# Designing a minibinder against CutA

The target was the bacterial divalent-cation tolerance protein CutA.

Target sequence: MTDKIVILSTCATEEEAERLARVLLDARLAACINVIPRVRSFYRWKGAIESGDECLLLIKSSRGLFGELKAALEKVHSYEVPEVVALPVVEGAANYLEWMTTNLRGHEGES

Starting binder sequence: GSGESEEERKERQYQRFKENIEPMMQQALELRRIDPEAGEAMIRNAIFLAKKYAAMAQSEQAAELADEWFERYLS

The predicted pose of the binder on its target:
């Protein structure tokens, strides 16, 4: 059982996605972030289904950092209610999970 | 000193959102001059983002922005 999580978050533009990624990586709140530059979003607005394009971030982090990660996103995200949803990593390649650990906040002197 | 009210916080957040997507609208208008179909699609996407913000934040300002952009650029 690993403590790693993948967090889903959407934002309006690729420029915002890059900005959010840099904030999280600089703070070592994420080990790696993938940006999917175009996903189609559907939602209900005034009785109708609306649709449009957004960017999706796949944020690789750990359960212990979620609170700080959410706060950091909320501080700089352009949305009033940003999507910040964590999914547990049930399994991963051991070397990859260890690499994540060395790149996240709270790592103590490990190479 | 006094802390920020919820209305003041919501206003700052709306302005941050608007500033984030206004460049998209500006780019869309320039694109429409050379590729009308692609430009219109981008205009519609900026309007979508304003509608989504309005729904999530319960923001009359964002709803009005979406209506103003539609009337100004698509009607």
């Amino acid at each position: 059982m690993t403590d790693k999580i993948v967090i889903l978050s959407t934002c309006a533009t690729e420029e915002e996605a890059e900005r959010l990624a840099r904030v999280l990586l600089d703070a070592r709140l994420a080990a790696c972030i993938n940006v999917i530059p175009r996903v189609r979003s559907f939602y209900r607005w005034k009785g109708a289904i609306e649709s449009g394009d957004e960017c999706l971030l796949l944020i690789k982090s750990s359960r212990g950092l979620f609170g700080e990660l959410k706060a950091a996103l909320e501080k700089v995200h352009s949305y009033e209610v940003p999507e910040v949803v964590a999914l547990p990593v049930v399994e991963g390649a051991a070397n990859y999970l260890e690499w994540m650990t060395t790149n996240l906040r709270g790592h103590e002197g490990e190479s | 000193g006094s802390g920020e009210s919820e209305e003041e916080r919501k206003e700052r957040q709306y302005q941050r959102f608007k500033e984030n997507i206004e460049p998209m609208m500006q780019q869309a208008l320039e694109l429409r001059r050379i590729d009308p179909e692609a430009g219109e699609a981008m205009i519609r996407n900026a309007i979508f983002l304003a509608k989504k913000y309005a729904a999530m934040a319960q923001s009359e300002q964002a709803a009005e922005l979406a209506d103003e952009w539609f009337e100004r650029y698509l009607s």

All structures and outcomes described here were computed, and none reflects a measured affinity.

1. With Q13E and A57S, the binder may well bind the target less avidly. In the parent, Q13 on the first helix hydrogen-bonded to the backbone of target H77, S78 and Y79, and both Q13 and A57 lay against target E80. The candidate had no reliable pose and was discarded. A carboxylate beside E80 could be repelled, although the serine may also have contributed.

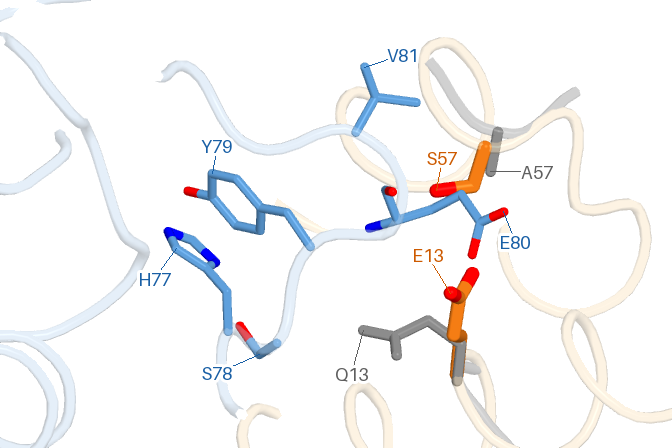
Q13E and A57S are laid onto the parent's pose near target H77 to V81, with old side chains gray, new ones orange and target residues blue. Only one of the repeated predictions is pictured each time, with dashes for its possible hydrogen bonds; the text follows the consensus of the predictions, so the two can differ.

2. According to the structural model, R9N with Y53G decreased binding. The parent's R9 formed a salt bridge with target E80, while its Y53, on the second helix, rested against target Y79 and E80. Removing the charge or the ring could each have mattered, but the candidate's placement was too uncertain to show how. The parent was kept.

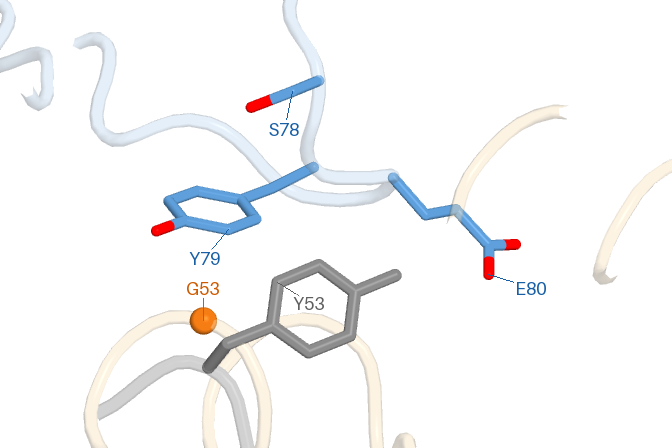
Y53G is shown with target S78, Y79 and E80.

3. Here F17Y with F48L lowered predicted binding. Binder F17 had touched target Y79, and F48 had spread across the strand residues S41, Y43, E50, S51, G52 and E54 of the target. Leucine may have covered that broad surface poorly, though the added hydroxyl at position 17 could also have been responsible. No dependable pose emerged, and neither substitution was retained.

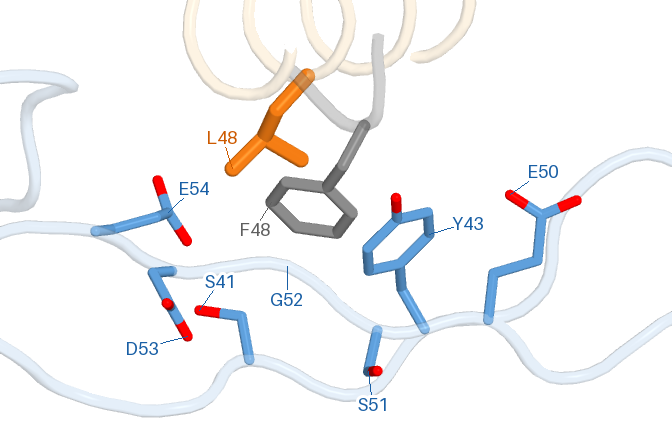
F48L is shown with target S41, Y43 and E50 to E54.

4. The Q13I substitution enhanced predicted affinity for the target. Isoleucine gave up the glutamine's backbone hydrogen bonds but stayed against target E80. Nearby contacts shifted: binder R12 and R16 replaced R9 as salt-bridge partners of E80, and R16 exchanged its contacts with target K75 and S78 for a hydrogen bond to the E74 backbone. The nonpolar side chain may have allowed these arginines a better arrangement. This candidate became the parent.

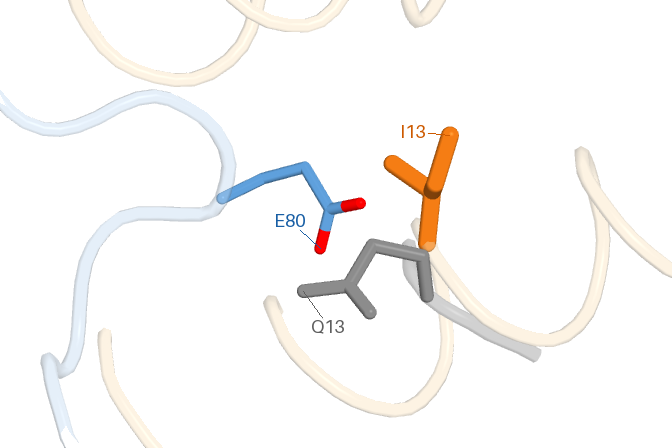
Q13I is shown beside target E80, with the old binder laid onto the new pose.

5. Introducing E7A and L49H into the binder increased its predicted affinity. Position 7 had no persistent target contact before or after. On the second helix, L49 had touched target A12 and Y79. Histidine retained the A12 contact, reached E54, and hydrogen-bonded to Y79 and the D53 backbone, while binder K52 also came against Y79. A ring able to both pack and hydrogen-bond plausibly suited this partly polar site, although it was not tested alone. Both substitutions were carried forward.

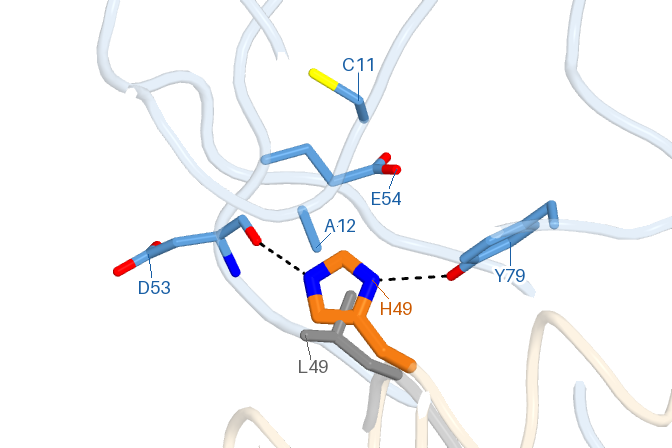
L49H is shown with target C11, A12, D53, E54 and Y79.

6. With N20Q and Y53E, the binder may well bind the target far less avidly. Binder N20 had hydrogen-bonded to the backbone of target S78, an arrangement that a longer amide might not preserve. Glutamate at position 53 replaced the ring beside target Y79 and E80 with a potentially repulsive charge. The candidate could not be placed with confidence, and the parent stood.

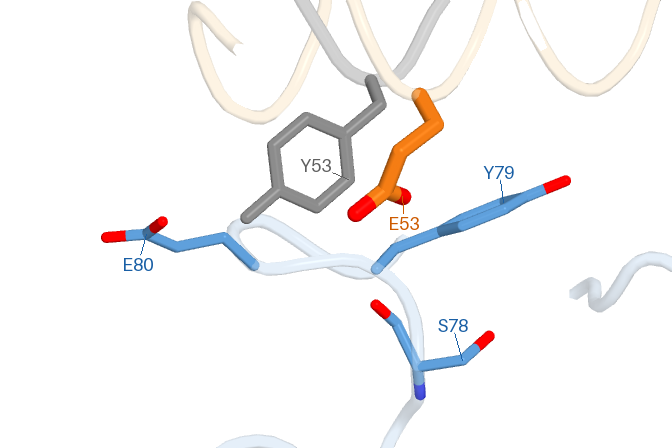
Y53E is shown with target S78, Y79 and E80.

7. According to the structural model, Y53M alone greatly decreased binding. Methionine touched target S78 and Y79 but no longer E80. Binder R16 also stopped packing against E80, I21 left Y79, and H49 lost its backbone hydrogen bond to Y79. This suggested that a flat, rigid ring at position 53 supported neighboring contacts in a way that a flexible chain could not. Tyrosine was kept.

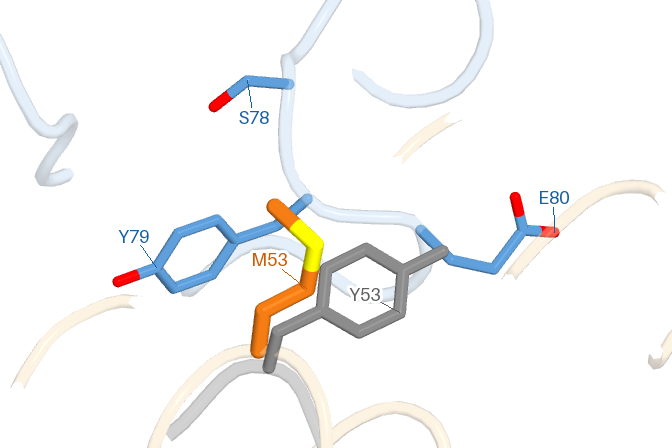
Y53M is shown with target S78, Y79 and E80.

8. Here R16L sharply lowered predicted binding. The arginine had hydrogen-bonded to the backbone of target E74, K75 and H77 and formed a salt bridge with E80, whereas leucine made no lasting contact. Binder R12, N20 and I21 lost interactions too. Binder K10 paired with E80 and F17 met Y79, but binder E6 brought a like charge close to E80. The arginine had apparently anchored the first helix, and it was retained.

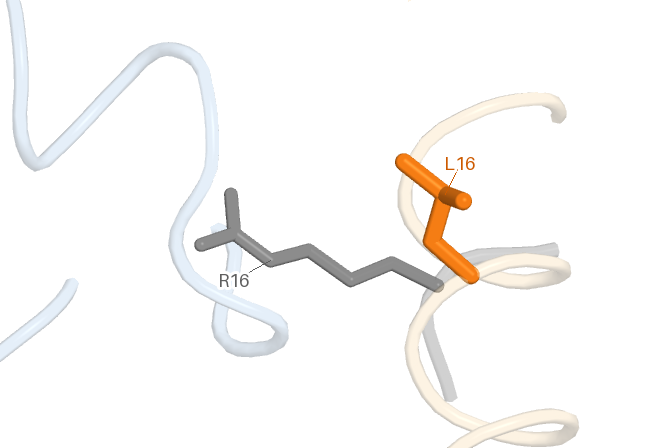
R16L is shown with the old binder laid onto the new pose, and no target residue is near enough to be drawn.

9. The R16W substitution greatly reduced predicted affinity and left no credible pose. Tryptophan is large, but it has neither the charge to pair with target E80 nor arginine's capacity to donate hydrogen bonds to several backbone carbonyls. Taken with R16L, this implied that hydrophobic bulk could not replace the guanidinium group. The parent was unchanged.

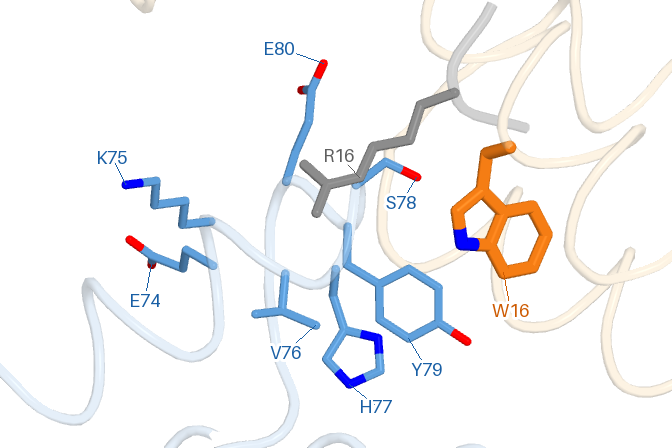
R16W is shown with target residues E74 through E80.

10. Introducing Q26R and K51R into the binder increased its predicted affinity. Neither residue at position 26 made regular contact with the target. On the second helix, R51 preserved the lysine's packing against target W45 and its salt bridge with E50, while losing the packing against E50. Arginine can suit a site between an aromatic ring and a carboxylate, but the contacts did not explain the gain. The candidate became the parent, with both substitutions.

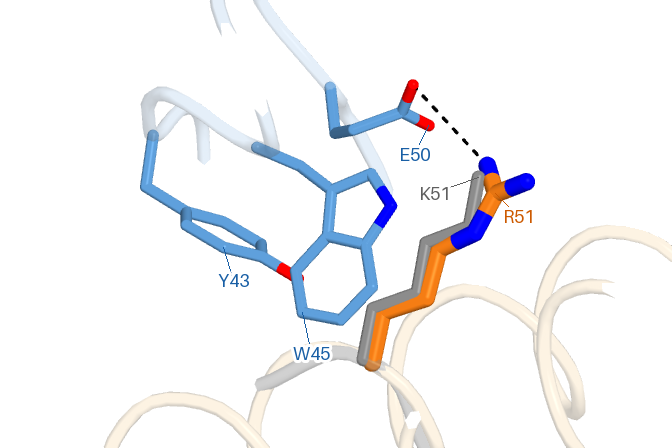
K51R is shown with target Y43, W45 and E50.

11. With F48M and R51S, the binder may well bind the target much less avidly. M48 touched target Y43, G52 and D53 but lost S41, S51 and E54. Binder S51 still met target W45, without the salt bridge to E50. Binder K52 lost its hold on Y43 and its packing against E54, although A66 reached W45. Either smaller side chain might have loosened the second helix from the target's strands, and the pair was rejected.

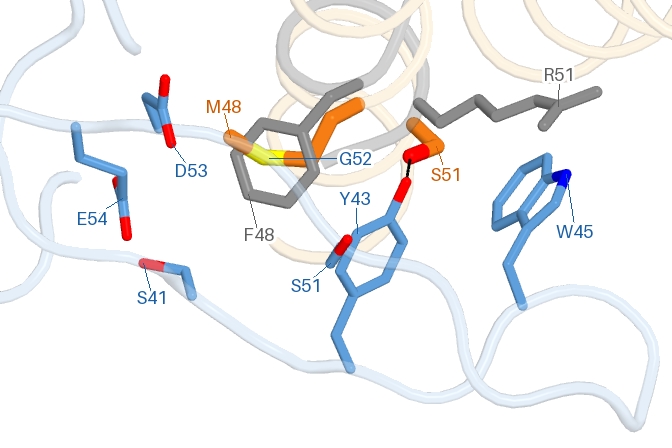
F48M and R51S are shown with target S41, Y43, W45 and S51 to E54.

12. According to the structural model, K52S decreased binding. Serine kept the main-chain hydrogen bond to target Y43 and the packing against Y43 and Y79, and it added a hydrogen bond to Y79. However, the lysine's salt bridges to target E54 and E83 disappeared. The new hydrogen bond apparently did not compensate for a long, positive side chain in this acidic patch, so K52 remained.

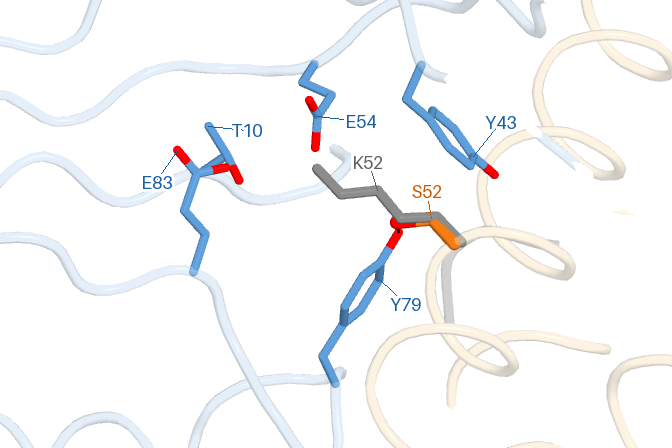
K52S is shown with target T10, Y43, E54, Y79 and E83.

13. Here A55L raised predicted binding. Alanine, on the second helix, had touched target W45, whereas leucine lay against Y43. Binder R51 now also packed against Y43, and F48 gained a main-chain hydrogen bond to it. The larger nonpolar side chain probably helped seat the helix around this aromatic ring. The candidate became the parent.

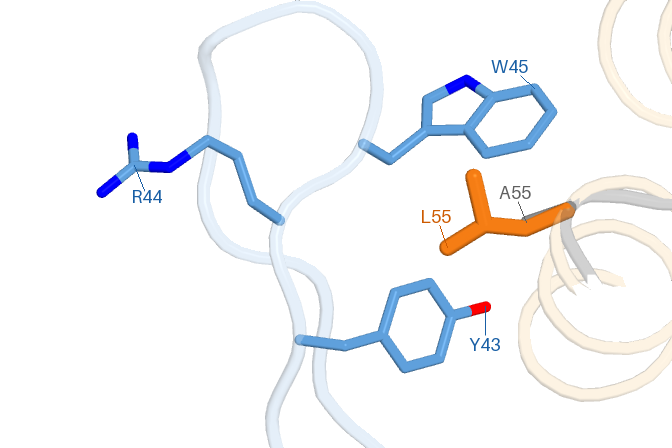
A55L is shown with target Y43, R44 and W45.

14. The F48E and R51D substitutions together greatly reduced predicted affinity. They removed the phenyl ring from the target's strands and the arginine from Y43, W45 and E50. They also put negative charges where target E50 and E54 would be expected to repel them. With no trustworthy pose, and both changes made at once, the causes could not be separated. The parent was kept.

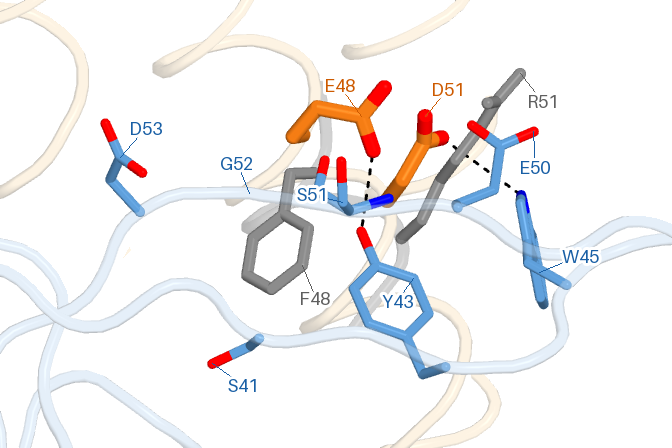
F48E and R51D are shown with target S41, Y43, W45 and E50 to D53.

15. Introducing M24L and Y53F into the binder left its predicted affinity essentially unchanged. L24, on the first helix, touched target A12 as methionine had. F53 preserved the packing against target Y79 and E80, and binder R16 gained contact with Y79. Alongside Y53M, this suggested that the ring mattered at position 53 and the hydroxyl was dispensable. The candidate did not replace the parent.

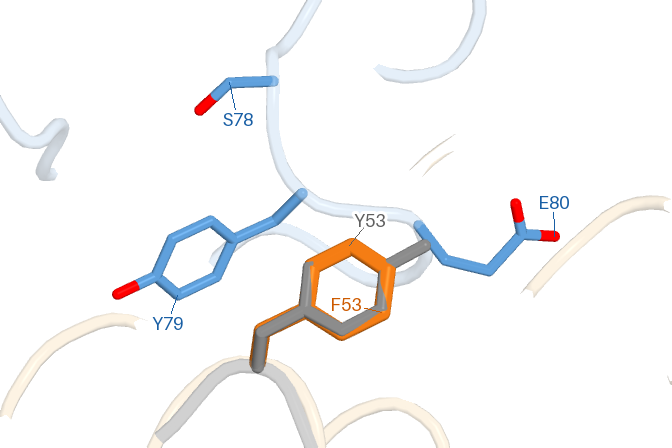
Y53F is shown with target S78, Y79 and E80.

16. With I13R and R51Y, the binder may well bind the target far less avidly. Arginine at position 13 might have paired with target E80, but binder R12 and R16 already did so, and another positive charge could have crowded them. Tyrosine at position 51 could not maintain the salt bridge to target E50. No convincing pose was available to test either explanation, and the candidate was discarded.

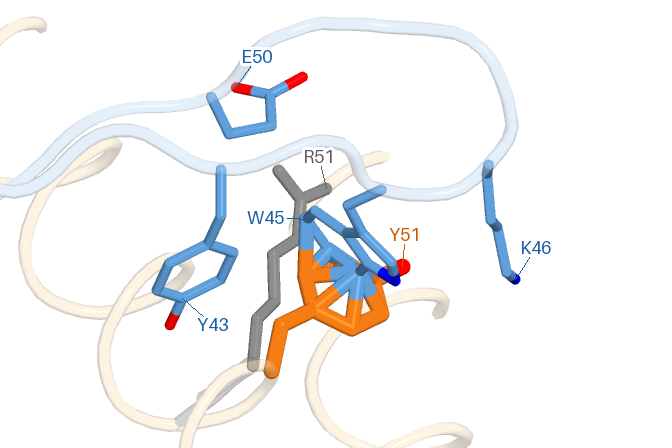
R51Y is shown with target Y43, W45, K46 and E50.

The best design was candidate 13, carrying E7A, Q13I, Q26R, L49H, K51R and A55L. It was predicted to bind far better than the starting design, with a confidently modelled interface.

Final binder sequence: GSGESEAERKERIYQRFKENIEPMMRQALELRRIDPEAGEAMIRNAIFHARKYALMAQSEQAAELADEWFERYLS

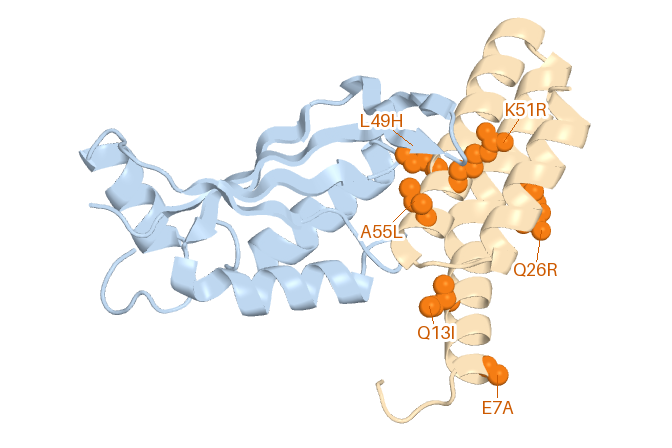
The final complex is shown with the target pale blue, the binder pale orange and side chains that differ from the start as orange spheres.

The predictions favored a binder that engaged two regions of CutA. Along target E74 to E80, they favored arginine at binder position 16, for backbone hydrogen bonds and a salt bridge, with isoleucine at 13 and an aromatic ring at 53. Binder R12 and N20 supplied further polar contacts there. On the strands bearing target Y43, W45, E50 and E54, the predictions favored leucine at binder position 55 and lysine at 52. The best design also had a broad phenylalanine at 48, a hydrogen-bonding histidine at 49 and a positive arginine at 51, although these positions were only varied alongside others.

The clearest changes to avoid were hydrophobic replacements for R16, loss of the ring at 53 and loss of the charge at 52. Every candidate that placed an acidic residue at 13, 48, 51 or 53 also had weaker predicted binding, though always with a second substitution. Overall, the predictions favored well-placed positive side chains facing the target's glutamates, and aromatic or nonpolar ones against its tyrosines.